# Changing a minibinder against a Flexivirga protein

The target is a carboxymuconolactone decarboxylase family protein from Flexivirga.

Target sequence: MTRAGQRVPPGTWRTNGPLAAGFASLAGRVTHTAPPAVFTVLGRGRRTFWGWLGFAATLMPFGSLDRCDGELVILRVALLRGSDYEIAHHERIARRAGLSADQVEQVVGATPESSYFSERQRALIAATDELIADDDLSDGTWTLLHDHLGDRGSVEFLLLAGQYRMLATTLHALRIGPDPTE

Starting binder sequence: MSLKETAYGPENLRAFRGILDALPPDLRALVESSVARMLDAFEAVADEPDDDAFDNPTMAVLLLGALAFLIYEYSDVGFSGKEVERRARAQ

Computed backbone of the complex, before any changes:
Amino acid sequence: MTRAGQRVPPGTWRTNGPLAAGFASLAGRVTHTAPPAVFTVLGRGRRTFWGWLGFAATLMPFGSLDRCDGELVILRVALLRGSDYEIAHHERIARRAGLSADQVEQVVGATPESSYFSERQRALIAATDELIADDDLSDGTWTLLHDHLGDRGSVEFLLLAGQYRMLATTLHALRIGPDPTE
Amino acid sequence: MSLKETAYGPENLRAFRGILDALPPDLRALVESSVARMLDAFEAVADEPDDDAFDNPTMAVLLLGALAFLIYEYSDVGFSGKEVERRARAQ
């Protein structure tokens, strides 16, 4: 059964396997939604789905970036890519990770006001904006980012932003929208 | 070694137990019972050929990671990163 406009129907226990189906069911219970389409559809990828989740986990929660910094980047990528799916999930998570309501409103806006953010947070936003717009960072933006994050943090930032850009593209191409509540 | 035995091995469980211990009791019970059912269902079909499956040690690590990811990135009653780190240090 597909949602209106979805290009690939959600998988089932038989197509996705019991671990992926159970994981999606648990995710629905945790989020108070139907099993999220990101898991029921991408679970059709079988072993690739588990590889993707493992990679995602190495960035959050097991990466070196501050969780607040990570959620700031994720939200900014979601806005810049127009992913209503990811915005719906990550606004709440960012609040729980420590971003204020004002900071969340600003980062999902077109032009965040710099006074709401620390120098570190401004560097993350600027780097995210350039990366998504240009597929690269200018030397100045790179230097500022690297001064805050160091070698490992800068690599992880790029992988995190890239992961969520890839996810936004995938969800859009599959026509996956926000999950219904209850 | 079965996936259930591997997933609950001491190395994997230590990494995940800190997260579980930080959850509200209702969410912890939900996660624990759901994982038990998932593992039981997987064991019931474990003899089926599956060229798309990882071996059990690999799957245990990926499953643990996926559950941690789910808790941190999807939990409606989850904690901030600072709160989770505070609770983990208290363990």
């Amino acid at each position: 059964m597909t949602r209106a406009g979805q290009r690939v129907p959600p998988g089932t226990w038989r197509t996705n396997g019991p671990l992926a189906a159970g994981f999606a069911s648990l995710a629905g219970r945790v989020t108070h939604t139907a099993p999220p389409a990101v898991f029921t559809v991408l679970g059709r990828g079988r072993r690739t789905f588990w590889g993707w989740l493992g990679f995602a986990a190495t960035l959050m929660p097991f990466g070196s970036l501050d969780r607040c910094d990570g959620e700031l980047v994720i939200l900014r990528v979601a806005l810049l890519r127009g992913s209503d799916y990811e915005i719906a999930h990550h606004e709440r998570i960012a609040r729980r990770a420590g971003l204020s309501a004002d900071q969340v409103e600003q980062v999902v806006g077109a032009t965040p006001e710099s006074s709401y953010f620390s120098e570190r947070q401004r560097a993350l936003i600027a780097a995210t904006d350039e990366l998504i717009a240009d597929d690269d960072l200018s030397d100045g933006t790179w230097t500022l980012l690297h001064d805050h994050l160091g070698d490992r943090g800068s690599v992880e930032f790029l992988l995190l932003a890239g992961q969520y850009r890839m996810l936004a593209t995938t969800l859009h191409a599959l026509r996956i929208g926000p999950d219904p509540t209850e | 070694m079965s996936l259930k035995e591997t997933a609950y091995g001491p190395e994997n469980l230590r990494a995940f137990r800190g997260i579980l211990d930080a959850l509200p009791p209702d969410l912890r019970a939900l996660v624990e019972s759901s994982v038990a059912r998932m593992l039981d269902a997987f064991e019931a079909v474990a003899d089926e050929p599956d060229d798309d499956a990882f071996d059990n040690p690999t799957m245990a690590v990926l499953l643990l990671g996926a559950l941690a990811f789910l808790i941190y990135e999807y939990s409606d009653v989850g904690f901030s990163g600072k709160e989770v780190e505070r609770r983990a240090r208290a363990q």

All structures and binding outcomes here are computed predictions, and none has been measured.

## The binder's loops and fourth helix

The first design makes the change Asp52Gln, at a binder loop residue that rests against target Arg46. Predicted affinity is lower. Gln52 finds no lasting contact, and binder Asp50 loses its salt bridge to Arg46, suggesting that negative charge helps hold this loop in place. The starting binder remains the parent sequence, the best so far, on which each new design is built and against which it is judged.

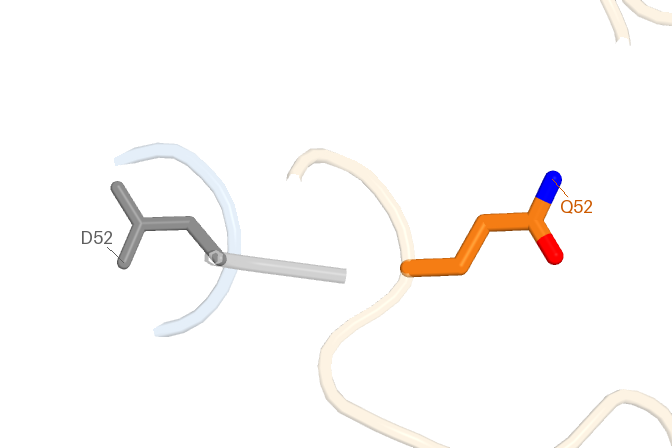
Asp52Gln, with the old binder overlaid on the new pose, the old side chain gray and the new one orange; target residues, otherwise blue, are too distant to appear. Only one of the repeated predictions is pictured each time, with dashes for its possible hydrogen bonds; the text goes by what most predictions agree on, which may be fewer bonds.

Met59Ile alters a residue in the binder's fourth helix that lies against target Trp50. By the model, this design is far less likely to bind. Ile59 only grazes target Leu19, probably because its short, branched side chain cannot reach the tryptophan as flexible methionine does. Met59 stays.

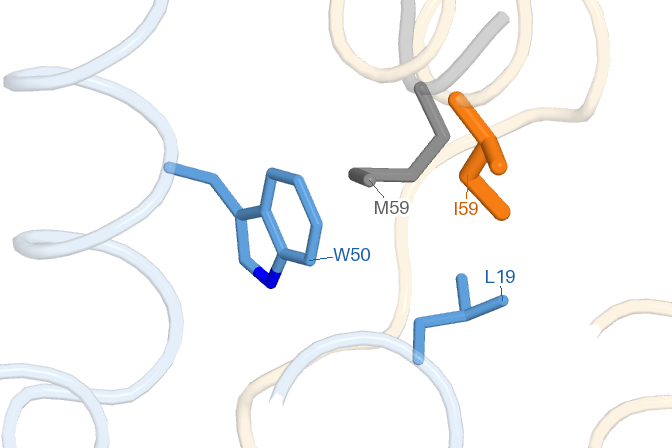
Met59Ile with target Leu19 and Trp50.

Further along that helix, Leu70Tyr replaces a leucine nestled among target Phe23, Leu26 and Ala27. Predicted affinity is much lower, and the model cannot place the binder reliably. A larger ring with a polar hydroxyl may not fit this hydrophobic site, so leucine is retained.

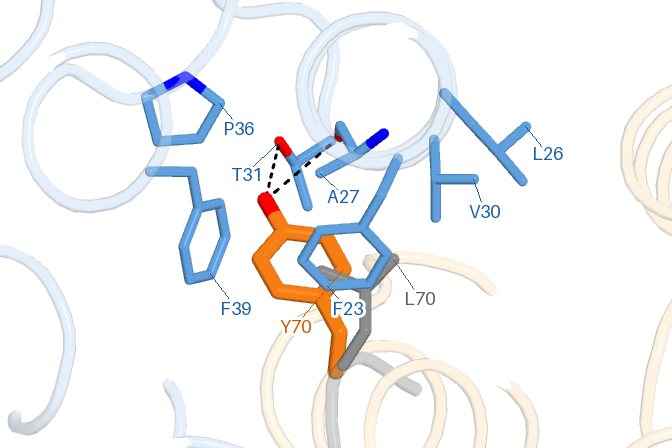
Leu70Tyr with target residues including Phe23, Leu26 and Ala27.

Gly78Asp adds a charge at a binder loop position that only brushes target Arg96. The design is more likely to bind, by the model, and becomes the parent sequence. Asp78 has no consistent partner, although binder Asp52 now lies against target Arg47. The contacts offer no clear explanation for the gain.

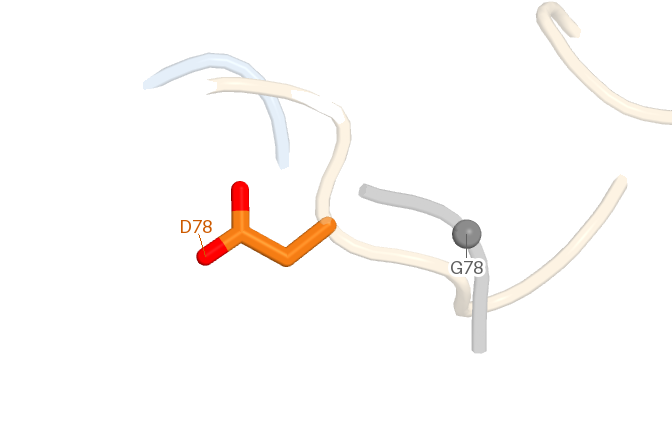
Asp78 in place of Gly78, with the old binder overlaid on the new pose and no target residue near enough to draw.

In the same loop, Asp76Met removes an aspartate that forms a salt bridge with target Arg92 and leans on Arg96. Predicted affinity is far lower. Met76 touches target His32 and Arg96, with a backbone hydrogen bond to the latter, but cannot form a salt bridge. Binder Asp52 also loses its bridge to target Arg47. Charge seems to matter more than added bulk here, and Asp76 stays.

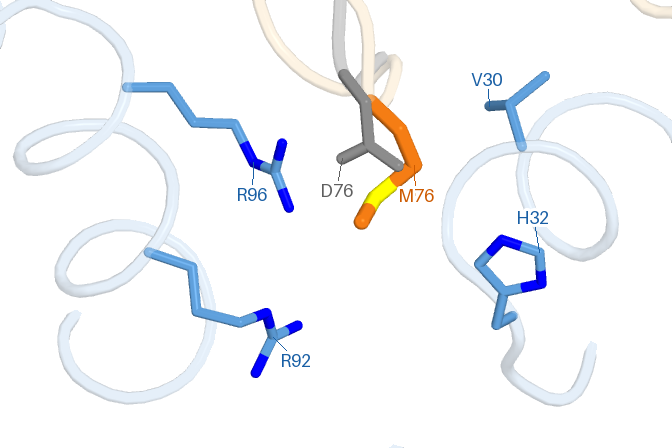
Asp76Met with target Val30, His32, Arg92 and Arg96.

Phe54Tyr/Gly65Leu changes a loop residue that rests on target Arg47 and a fourth-helix glycine that scarcely reaches target Ala57 and Phe62. Predicted affinity is higher, and both changes enter the parent sequence. Tyr54 keeps its packing and adds a hydrogen bond to the Arg47 backbone, as does binder Asp52. Leu65 settles against target Gly54, Ala57 and Phe62, apparently filling space that glycine left empty. Either change, or both, could account for the gain.

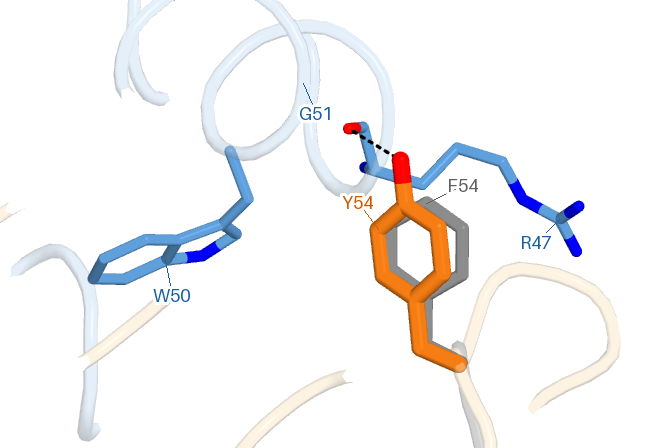
Phe54Tyr with target Arg47, Trp50 and Gly51.

## The third helix and the polar contacts

Ala41Leu/Glu73Asp pairs two helix positions. Binder Ala41 lightly touches target Trp13 and Pro18, while Glu73 lies against target Met60, sits near the like-charged Glu71 and makes a backbone hydrogen bond to His89. The model finds this design much less likely to bind, and it is dropped. Leu41 has no stable contact. Asp73 trades Met60 and His89 for a backbone hydrogen bond to target Arg67, while staying near Glu71. Binder Leu30 and Ser34 also leave target Leu26, suggesting a wider shift that cannot be assigned to either change.

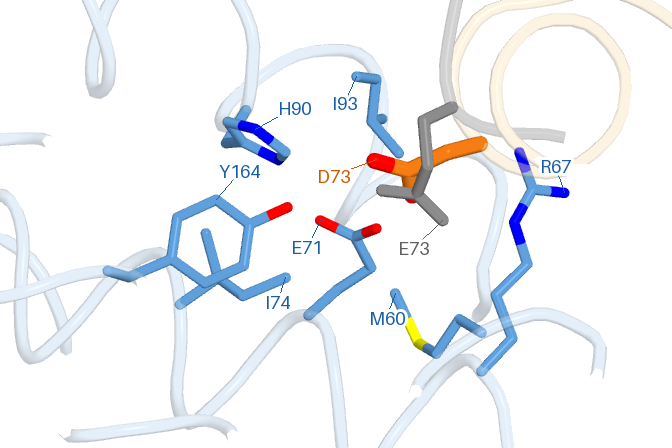
Glu73Asp with target residues including Met60, Arg67, Glu71 and His90.

In Ser34Asp/Asp76His, the binder's serine starts out against target Leu26, and its aspartate in a salt bridge with target Arg96. Predicted affinity is again far lower, so neither change is kept. Asp34 holds on to Leu26 and gains a salt bridge to target Arg29, but His76 only skims its neighbors. As with methionine, losing the charge at 76 is a plausible cause, though Asp34 may contribute.

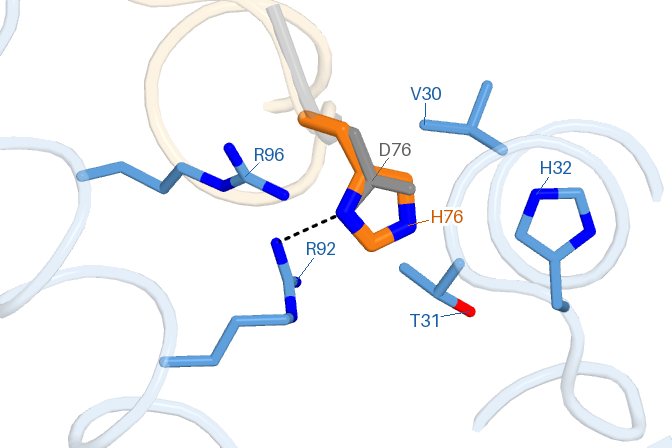
Asp76His with target residues including Arg92 and Arg96.

Phe42Asp replaces a third-helix ring that covers target Pro18 and Leu19. Predicted affinity is about the same. Asp42 still touches Leu19 but gives up Pro18, so the ring appears to contribute little despite its contacts. The parent sequence keeps Phe42.

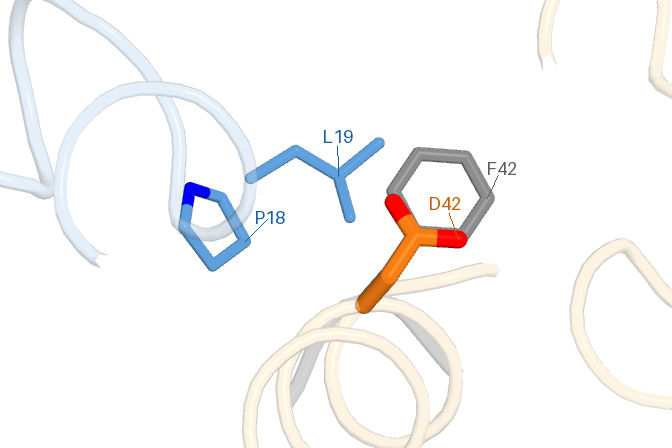
Phe42Asp with target Pro18 and Leu19.

## The fourth helix and its surroundings

Leu65Tyr/Leu67Trp/Tyr72Leu changes three binder residues. Leu65 contacts target Gly54, Ala57 and Phe62, Leu67 meets Phe23, and Tyr72 lies against Pro61 and Arg67. By the model, the design is far less likely to bind, and it is discarded. No dependable pose emerges. The larger rings may crowd the interface, or the smaller residue at 72 may leave a gap, but these effects cannot be separated.

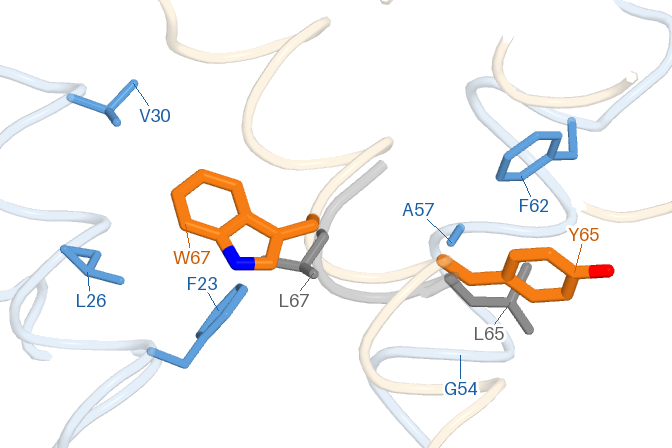
Leu65Tyr and Leu67Trp with target residues including Phe23, Gly54, Ala57 and Phe62.

Asp50Glu/Glu73Met/Ser75Asp alters the binder's salt bridge to target Arg46, its glutamate beside target Met60 and His89, and a loop serine that grazes target Val30 and Arg96. Predicted affinity is much lower, and the parent sequence stands. Glu50 loses the bridge despite keeping its charge, while Asp75 hardly reaches target Arg67 and Arg96. Met73 packs against target Met60 and Ile93 but lacks the hydrogen bond to His89. The lost polar contacts may outweigh the new packing, though no single change can be blamed.

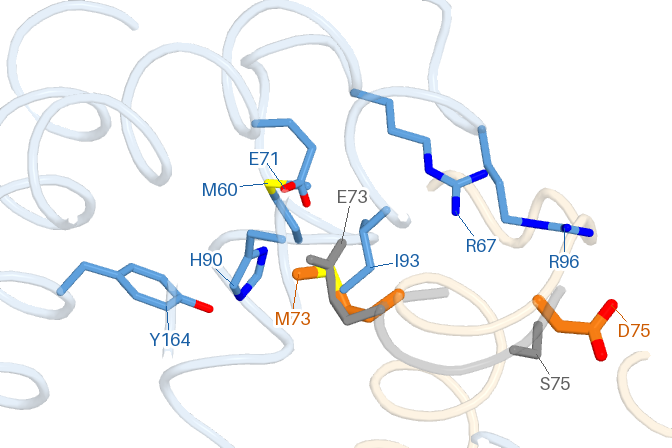
Glu73Met and Ser75Asp with target residues including Met60, Arg67, Ile93 and Arg96.

Leu30Ala/Tyr74His shrinks a third-helix leucine lying on target Leu26 and Arg29, and a fourth-helix tyrosine set against target Thr31, Phe39 and His89. This design is less likely to bind, by the model, and is set aside. Ala30 retains only faint contact, and His74 keeps Thr31 alone. Reduced packing at either site could explain the loss.

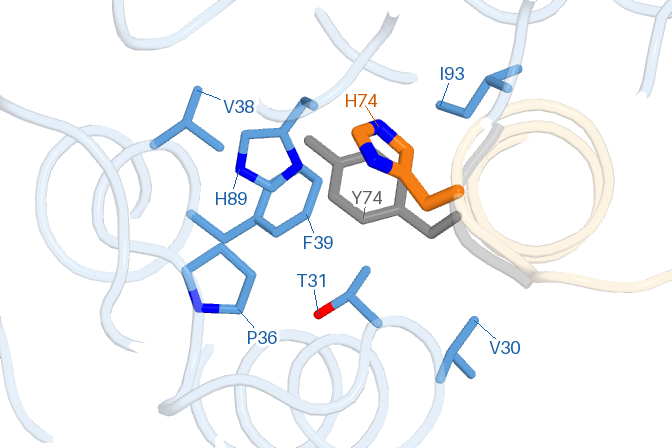
Tyr74His with target residues including Thr31, Phe39 and His89.

## Around target Pro18, Phe23 and Phe62

Ala15Phe/Phe42Asp/Val45Thr changes a second-helix alanine with no regular target contact, the binder's ring over target Pro18 and Leu19, and its valine against target Trp13 and Pro18. Predicted affinity is higher, and all three changes join the parent sequence. Phe15 reaches target Phe62, Asp42 keeps Leu19, and Thr45 just brushes Pro18. Binder Ala41, Val77 and Phe79 also gain contacts with target Pro18, Arg67 and Pro61, respectively. Since Phe42Asp alone made little difference, the new aromatic contact is a plausible contributor, but it is not tested separately.

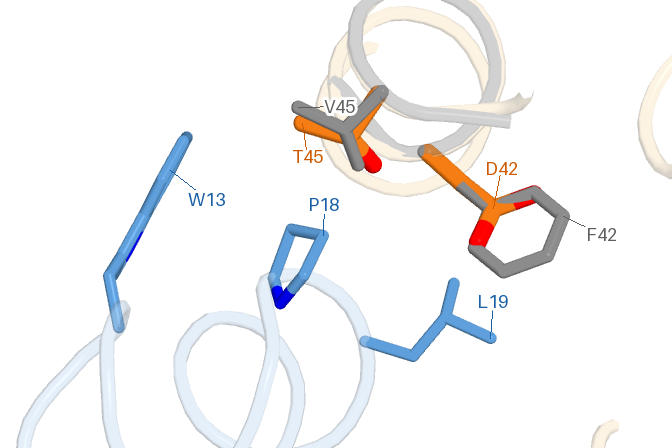
Phe42Asp and Val45Thr with target Trp13, Pro18 and Leu19.

Val31Leu/Asp52Gly/Ala66Leu involves a binder valine at the fringe of target Leu26, the aspartate held to target Arg47 by hydrogen bonds and a salt bridge, and an alanine tucked among target Phe23, Trp50 and Leu53. The model makes this design far less likely to bind and finds no convincing pose, so it is not kept. Glycine, like glutamine earlier, removes the charge at 52, and leucine may be too large at 66. Their shares of the loss are unknown.

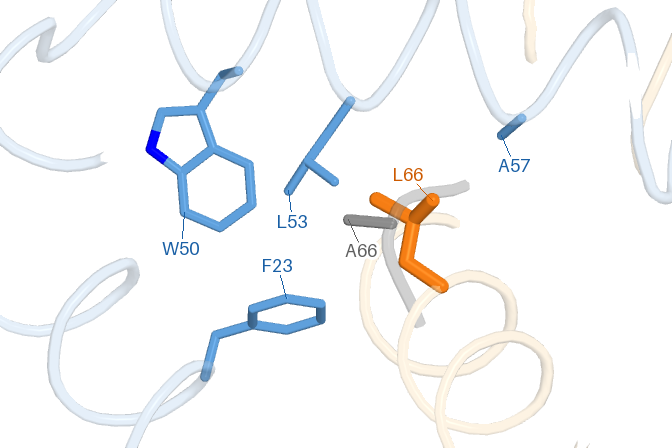
Ala66Leu with target Phe23, Trp50, Leu53 and Ala57.

## Near target Arg29 and Thr31

Arg37Ala removes a positive charge on the binder's third helix, close to target Arg29. Predicted affinity is essentially unchanged. Ala37 makes no sustained contact, and the repulsion it relieves was probably weak, as is common for exposed charges. Arg37 stays.

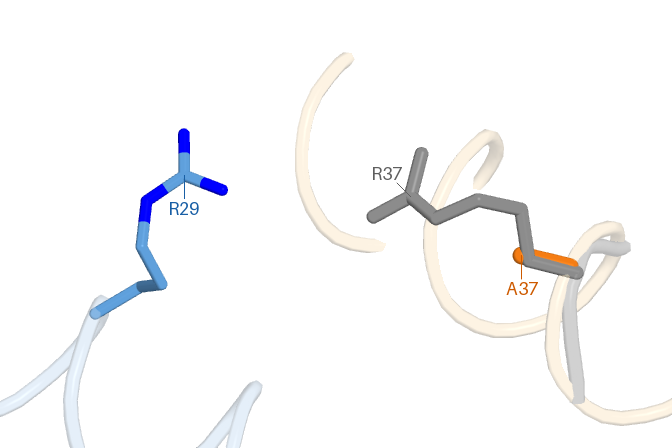
Arg37Ala with target Arg29.

Tyr74Phe/Val77Phe changes the binder's tyrosine against target Thr31, Phe39 and His89, and a loop valine with a backbone hydrogen bond to target Arg67. Predicted affinity is lower, and both changes are dropped. Phe74 preserves the packing, whereas Phe77 loses the hydrogen bond and only grazes target Arg96. The bulkier residue may disturb the loop, although the missing hydroxyl at 74 could also matter.

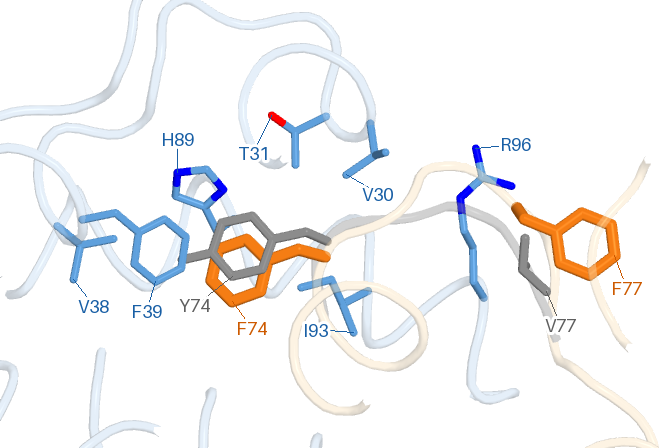
Tyr74Phe and Val77Phe with target residues including Thr31, Phe39, His89 and Arg96.

## What the target wants from a binder

The best design carries Ala15Phe/Phe42Asp/Val45Thr/Phe54Tyr/Gly65Leu/Gly78Asp. Its interface is modelled with confidence, and its predicted affinity is far higher than the starting binder's.

Final binder sequence: MSLKETAYGPENLRFFRGILDALPPDLRALVESSVARMLDADEATADEPDDDAYDNPTMAVLLLLALAFLIYEYSDVDFSGKEVERRARAQ

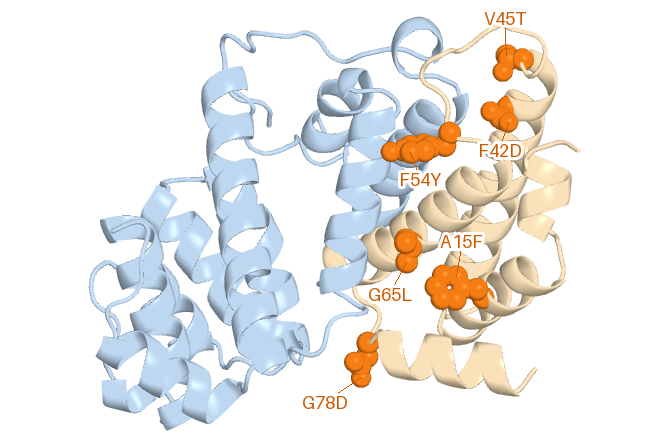
The whole final complex, with the target pale blue, the binder pale orange and side chains that differ from the start as orange spheres.

The predictions favor a closely fitted, largely hydrophobic fourth helix. Single changes support flexible Met59 against target Trp50 and aliphatic Leu70 against target Phe23, Leu26 and Ala27. Combined changes suggest keeping binder position 66 small, 65 and 67 as leucine, 72 and 74 as tyrosine, and 73 as glutamate. The better designs also place binder Phe15 on target Phe62 and hydrogen bond binder Tyr54 to the target's Arg47 backbone.

In the binder's loops, the predictions favor aspartates: 52, and perhaps 50, facing target Arg46 and Arg47, and 76 facing target Arg92 and Arg96. Asp78 helps for reasons the contacts do not reveal, while binder positions 37 and 42 tolerate the substitutions tried. The changes to avoid are neutralizing Asp52 or Asp76, shortening Met59 to isoleucine, and putting a bulky ring at 70.